The target was a nucleotide-binding universal stress protein of the UspA family, from Desulfofustis.

Target sequence: MKAIRKIVAGIDLSPFSSGILAYAGAISEGAGAEVIAVNVIDRNLVDSVETIFAREKRDFSSKRFLSDETYRRTQAMRELLEHSLPRHVPRSMKIRSGIPFTEVLRVVDEEEADLLVISAKGATNQKRHLLGGTCEKLFRHVPVSVLVLHS

Starting binder sequence: MTAAEAERRLPEFAREARRAHPEIPAGSKPAVLKEGGEAYLAILTPDGELYRLRPGESPPDIRPLRFPRR

This is the structural model for those sequences.
Amino acid sequence: MKAIRKIVAGIDLSPFSSGILAYAGAISEGAGAEVIAVNVIDRNLVDSVETIFAREKRDFSSKRFLSDETYRRTQAMRELLEHSLPRHVPRSMKIRSGIPFTEVLRVVDEEEADLLVISAKGATNQKRHLLGGTCEKLFRHVPVSVLVLHS
Amino acid sequence: MTAAEAERRLPEFAREARRAHPEIPAGSKPAVLKEGGEAYLAILTPDGELYRLRPGESPPDIRPLRFPRR
Repeated sequence: MKAIRKIVAGIDLSPFSSGILAYAGAISEGAGAEVIAVNVIDRNLVDSVETIFAREKRDFSSKRFLSDETYRRTQAMRELLEHSLPRHVPRSMKIRSGIPFTEVLRVVDEEEADLLVISAKGATNQKRHLLGGTCEKLFRHVPVSVLVLHS
Repeated sequence: MTAAEAERRLPEFAREARRAHPEIPAGSKPAVLKEGGEAYLAILTPDGELYRLRPGESPPDIRPLRFPRR
């Protein structure tokens, strides 16, 4: 197995995200690697919110919605990383918008990551991205090793 | 094996592995590792050690797979 320098962690900001980051951080500490936490604002969420605004006869700006969501998620991710990663593990974050699988794959490529860490999350009320079908797509298309954590 | 097959087998694998290897730390998580186009049943410890199931072993024979240092 090649040396691990960069680990991308796919983070959905669920109650279990801190555990996923703790495990990714432990791997990174042992390997001398950096953790890059990625969250994706799902296009389906944007579409759903837009539909709600239309039904309520309210003006909707996807640009403003995404800007507000990015700010909120950036703050949440910052706190999550502070509490979840060992202090000496280098870390950064990426908040993206689009199709979760596509955006995660893009970050893996852009960062030249060596390992992708994601959660299966089949038993929670989380969003459905990165579940069964998403794992299958990642296995087929991601050019690096993938570690899928289960509860 | 395939990713779908690995996900189906993972719960029983985790129970069997814990029975066969009581030394596995309590905080360890079942995992699926994709590497080289193949899926492997695995366990990840809280201190970052990954143990991968050897293909064809019964009961689960787990060998450490240490991530290489830079």

Binding was never measured, and all structures and outcomes described here were computed predictions.

Trial 1 changed K to L at position 29 and V to I at position 32, in the binder's first strand, and the modelled interaction got stronger. K29 had rested against target Y23, whereas L29 also reached L149 and S151. I32 kept the valine's contact with target F139 and its backbone hydrogen bond to V148, and added H150. Fuller hydrophobic packing along the paired strands probably helped, although neither edit was tested alone. This variant replaced the starting design as the reference, the running best on which edits were made and against which they were judged.

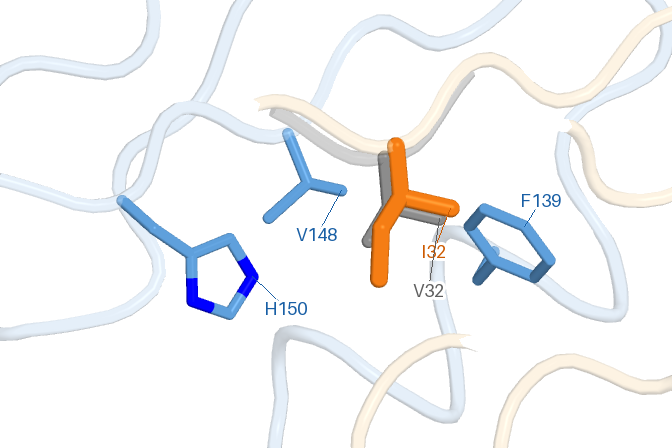
V to I at binder position 32 near target F139, V148 and H150, with the old side chain gray, the new one orange and target residues blue. Throughout, dashed lines are the polar contacts of just the one model drawn; only those that persist from model to model count as bonds in the text.

In trial 2, A to M at position 3 and L to N at position 10, both in the first helix, were together predicted to be damaging. M3 extended the alanine's contact with target F139 to L131 and V148, but N10 only grazed H150, which the leucine had covered. Losing that nonpolar cover may have outweighed the methionine's gains.

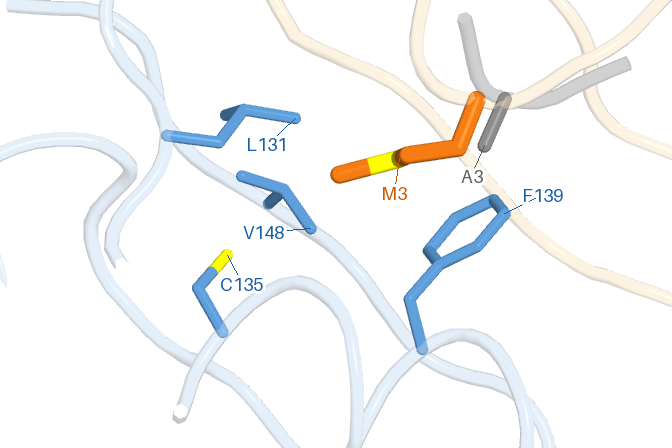
A to M at binder position 3, with target L131, C135, F139 and V148.

Trial 3, R to I at position 70, left the modelled interaction essentially unchanged. The binder's terminal arginine had lain against target R5, bringing like charges together. Isoleucine kept the contact without the charge, so any repulsion had apparently cost little.

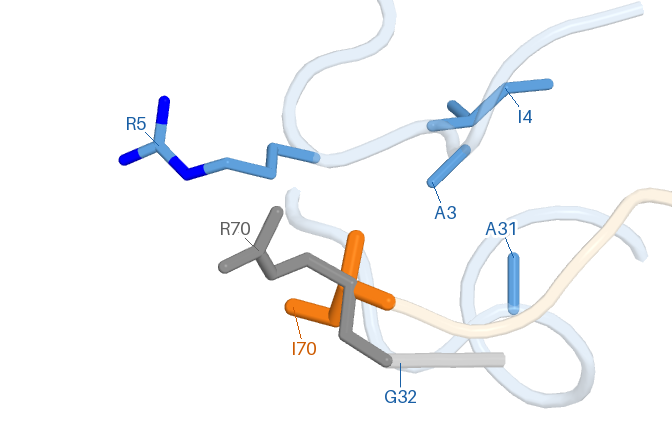
R to I at binder position 70, with target A3, I4, R5, A31 and G32.

Trial 4 paired K to R at position 34 with P to R at position 68, and was predicted to be tolerated. In the first strand, K34 had hydrogen-bonded to the backbone of target F139 and V142. Arginine added R140 and V144, and kept the backbone pairing with V146 while losing its packing there. In the binder's tail, R68 exchanged the proline's contacts with target M1, K2 and A3 for a hydrogen bond to the M1 backbone. The polar gains and packing losses may have cancelled, and the reference was kept.

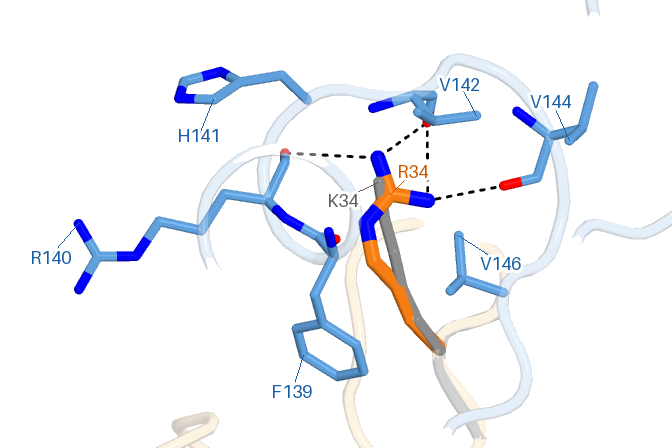
K to R at binder position 34, with target F139, R140, H141, V142, V144 and V146.

The modelled interaction got much weaker in trial 5, with A to T at position 31 and R to Y at position 69. In the first strand, T31 met target L149, which the alanine had only brushed. In the tail, Y69 gave up the arginine's hydrogen bond to the backbone of target G30 and lay against M1 instead. Binder E35, L44 and P46 also lost contacts, suggesting a wider disturbance that could have come from either edit.

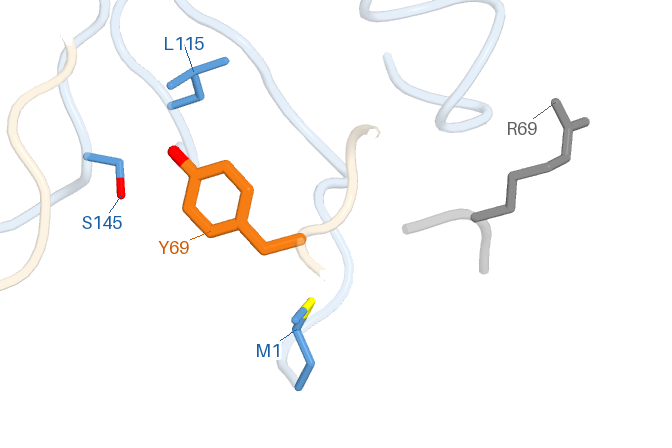
R to Y at binder position 69, with target M1, L115 and S145 and the old binder laid onto the new pose.

Trial 6 combined S to V at position 28 with L to M at position 29, and was predicted to destabilize the complex. Loop position 28 stayed at the fringe of target Y23, while M29 kept the leucine's partners and added H150. However, binder L44, P46 and R69 lost contact with target L149, Y23 and G30, respectively, so the pair may have loosened the neighboring packing.

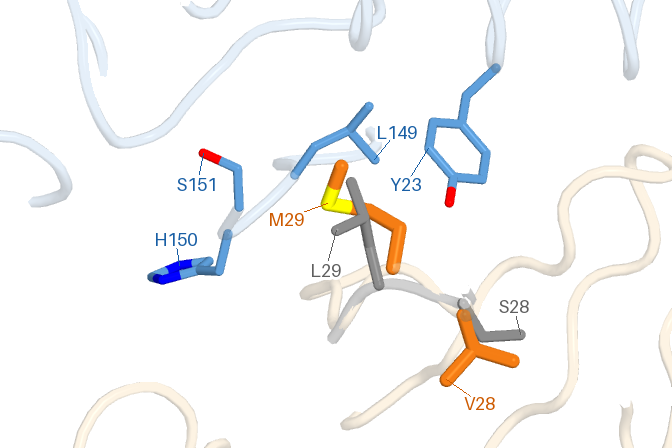
L to M at binder position 29 and S to V at position 28, with target Y23, L149, H150 and S151.

E to D at position 7, in trial 7, made no appreciable difference to the prediction. The shorter acid touched target L131 instead of L130, suggesting that this helix position did not need the glutamate's full reach.

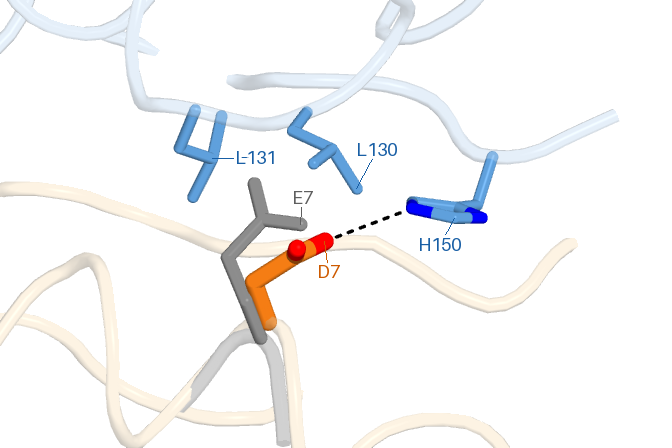
E to D at binder position 7, with target L130, L131 and H150.

Trial 8 changed F to S at position 67, and the modelled interaction got weaker. The tail phenylalanine had nestled among target M1, I4, I27 and L115, whereas serine made no lasting contact, and binder P68 also slipped away from target K2 and A3. The ring probably anchored the tail in a hydrophobic patch that a small polar group could not fill.

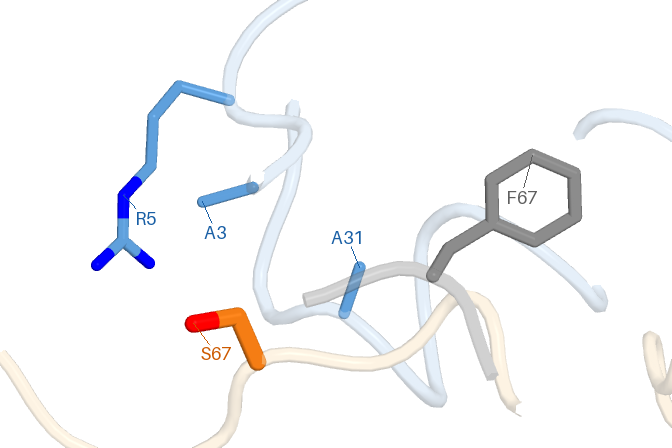
F to S at binder position 67, with target A3, R5 and A31 and the old binder laid onto the new pose.

In trial 9, E to Q at position 7 was predicted to be tolerated. Glutamine leaned toward target H150 rather than L130. Together with the aspartate result, this suggested that neither the charge nor the exact length was critical here.

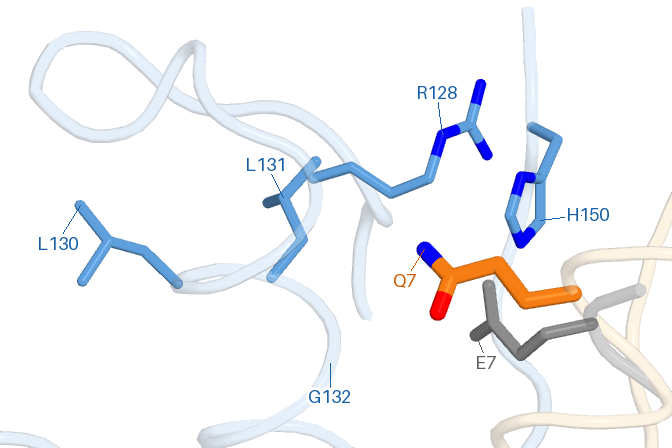
E to Q at binder position 7, with target R128, L130, L131, G132 and H150.

G to T at position 27, in trial 10, was predicted to stabilize the complex. This loop residue made the same backbone hydrogen bond to target Y23 before and after. Elsewhere, binder A31 gained contact with target L149, binder R69 moved from target G30 to A31, and binder L50 and P68 lost some packing. The contacts gave no clear explanation, although threonine may have restrained a loop that glycine left flexible. This variant became the reference.

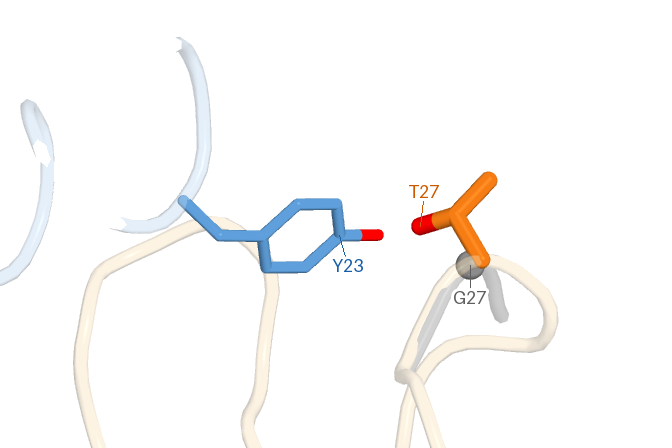
G to T at binder position 27, with target Y23.

Trial 11, R to Q at position 66, was predicted to be damaging. The arginine had only skimmed target G30, and glutamine made no persistent contact. Binder R69 also lost touch with target A31, hinting at a shift of the tail, but these small differences did not fully explain the outcome.

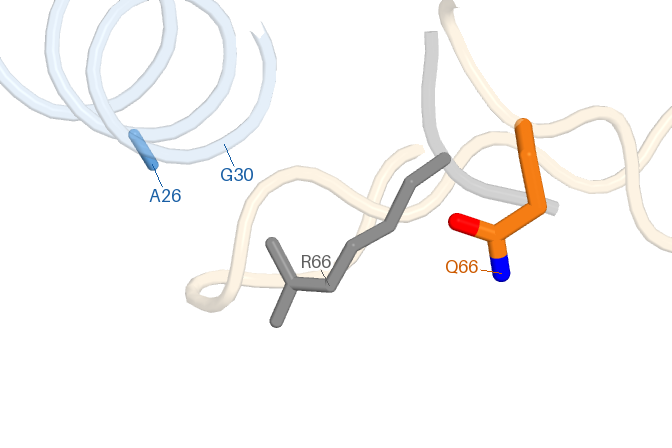
R to Q at binder position 66, with target A26 and G30.

With A to M at position 39 and P to F at position 46, the modelled interaction got weaker in trial 12. M39, in the second strand, still touched target F139, and F46, in a loop, added target A22 to the proline's contact with Y23. Binder A3 and I32, however, both lost F139. The bulkier methionine may have crowded them away, though removing the rigid proline could also have mattered.

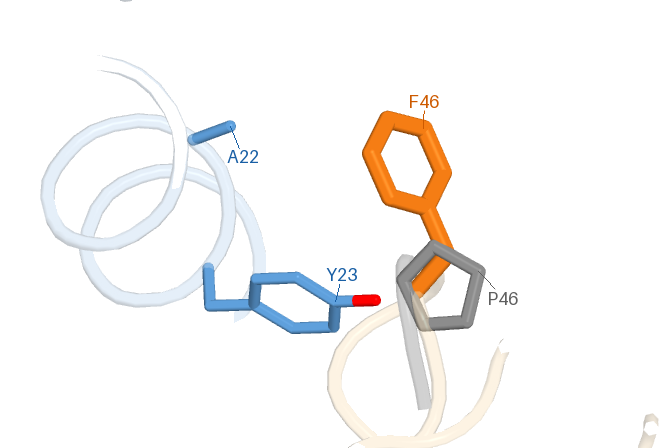
P to F at binder position 46, with target A22 and Y23.

Trial 13 introduced I to P at position 32 and was predicted to destabilize the complex severely, leaving no reliable binding arrangement. Isoleucine had contacted target F139 and H150 while its backbone paired with V148. Proline lacks an amide hydrogen and fits poorly within a β-strand, so it probably broke the pairing between the chains.

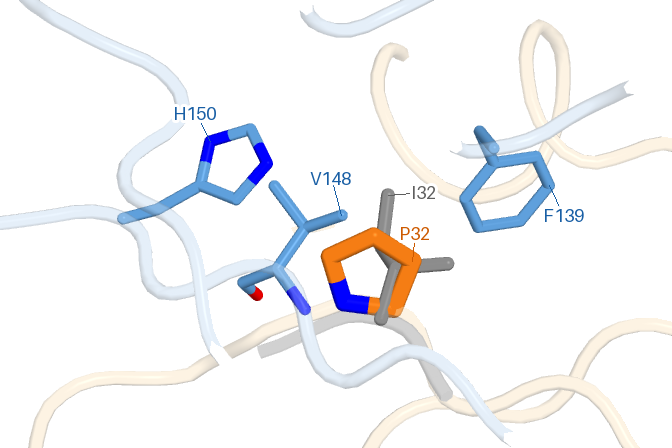
I to P at binder position 32, with target F139, V148 and H150 and the variant laid onto the earlier design's pose.

In trial 14, L to S at position 65 was predicted to be advantageous. The leucine, in the tail, had touched target M1, whereas serine had no regular partner, and binder A31 lost contact with target L149. These losses did not explain the gain, which might have reflected a better-accommodated tail. The edit was carried into the reference.

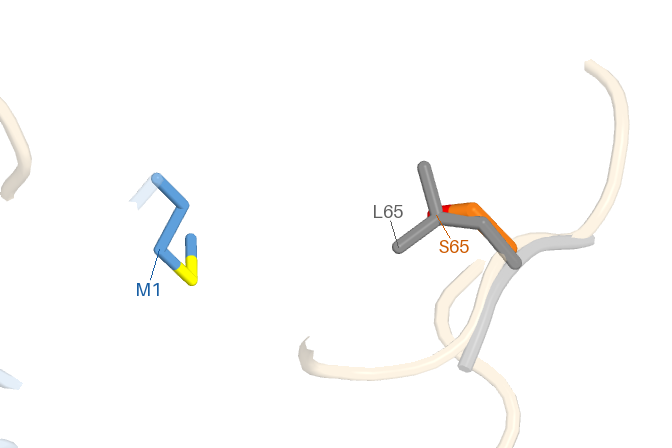
L to S at binder position 65, with target M1.

Trial 15, R to L at position 70, was predicted to be neutral. Leucine kept the arginine's contacts with target A3 and R5 and removed the like-charge pairing. Binder P68 gained target A3 but lost its backbone hydrogen bond to I4, possibly offsetting any benefit.

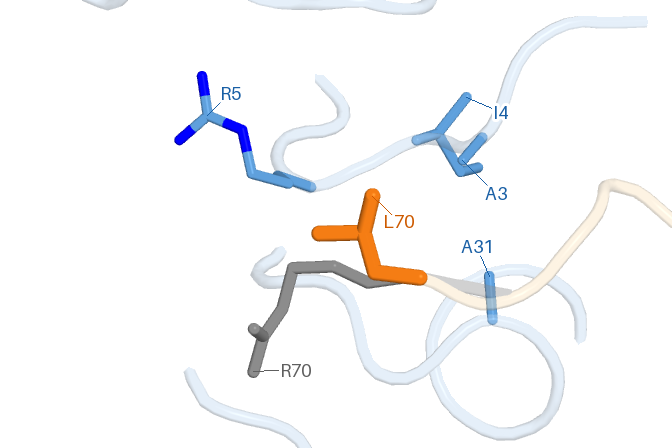
R to L at binder position 70, with target A3, I4, R5 and A31.

The modelled interaction held steady in trial 16, with R to W at position 70. Tryptophan lay against target I4 and R5 and hydrogen-bonded to the G32 backbone, while binder P68 shifted as it had with leucine. The chain end thus appeared to accept charged, aliphatic and aromatic side chains equally.

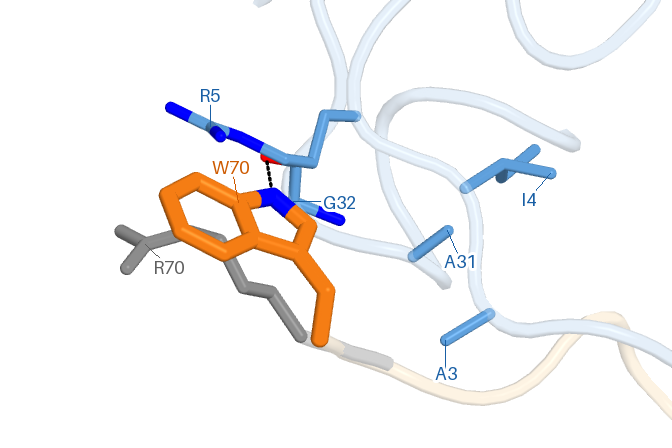
R to W at binder position 70, with target A3, I4, R5, A31 and G32.

Trial 17 joined G to D at position 36 with S to T at position 58, a pair predicted to be tolerated. Neither loop residue had engaged the target before. D36 formed a salt bridge with target K2, while T58 stayed clear. Surface salt bridges compete with water, which may be why this one brought no evident gain, and the reference stayed in place.

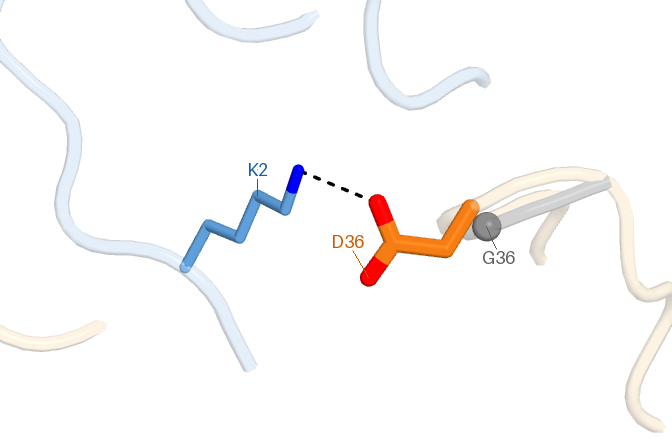
G to D at binder position 36, with target K2.

In trial 18, E to Y at position 7 and T to F at position 45 were predicted to destabilize the complex. In this reference, E7 had hydrogen-bonded to the backbone of target L130 and L131. Tyrosine lost those bonds but bonded to K121 and the R128 backbone, spreading across A120, H129, L130, L131 and H150. Position 45, in the second strand, remained marginal to target Y23, and binder P68 lost its bond to target I4. The broader contact brought no net benefit, and either bulky ring could have been responsible.

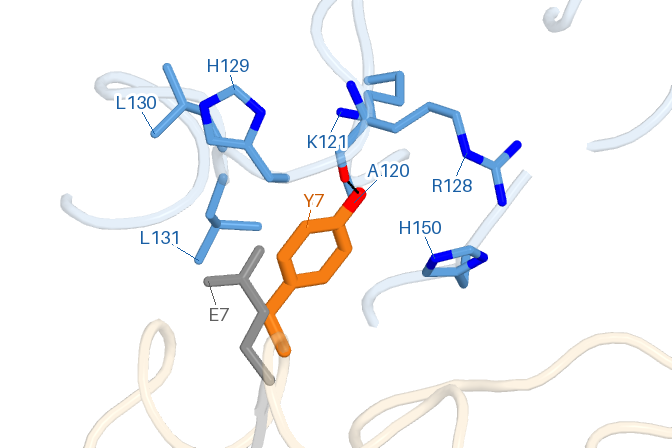
E to Y at binder position 7, with target A120, K121, R128, H129, L130, L131 and H150.

The best design was the reference from trial 14, carrying G to T at position 27, K to L at position 29, V to I at position 32 and L to S at position 65. Its interface was modelled with confidence, and its predicted interaction was far stronger than that of the starting design.

Final binder sequence: MTAAEAERRLPEFAREARRAHPEIPATSLPAILKEGGEAYLAILTPDGELYRLRPGESPPDIRPSRFPRR

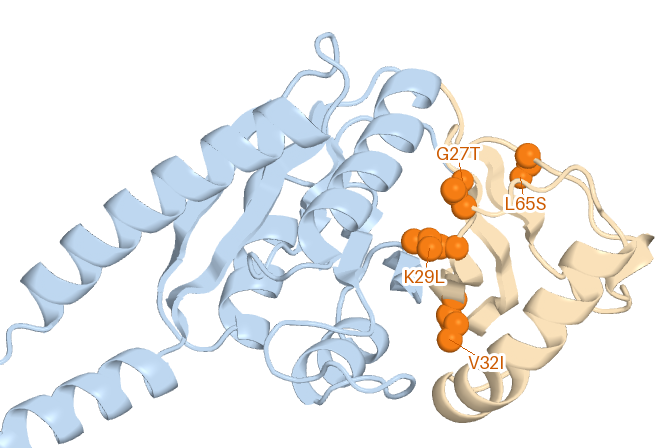
The final complex, with the target pale blue, the binder pale orange and side chains that differ from the start as orange spheres.

Overall, the predictions favored a binder strand paired with the target's last strand, with binder P30, I32 and K34 making backbone hydrogen bonds to target H150, V148 and V146. They favored hydrophobic side chains around this pairing: binder L29 and L44 against target Y23 and L149, I32 against F139, L33 against L147 and L10 against H150. Position 34 suited a long, basic side chain able to reach the target backbone near F139 and V142, and small residues at positions 3 and 39 sufficed beside F139. In the tail, a large hydrophobic residue at position 67 was favored for the patch formed by target M1, I4, I27 and L115. Threonine at position 27, serine at 65 and arginine at 66 were preferred for less evident reasons. Position 70 was permissive, and position 7 accepted modest polar side chains.

The predictions argued most clearly against proline at position 32 and serine at position 67. From combined edits, they also cautioned against a polar residue at position 10, extra bulk around target F139, and changing binder A31 and R69 together. Added peripheral contacts and the relief of like charges did not by themselves improve the predicted binding.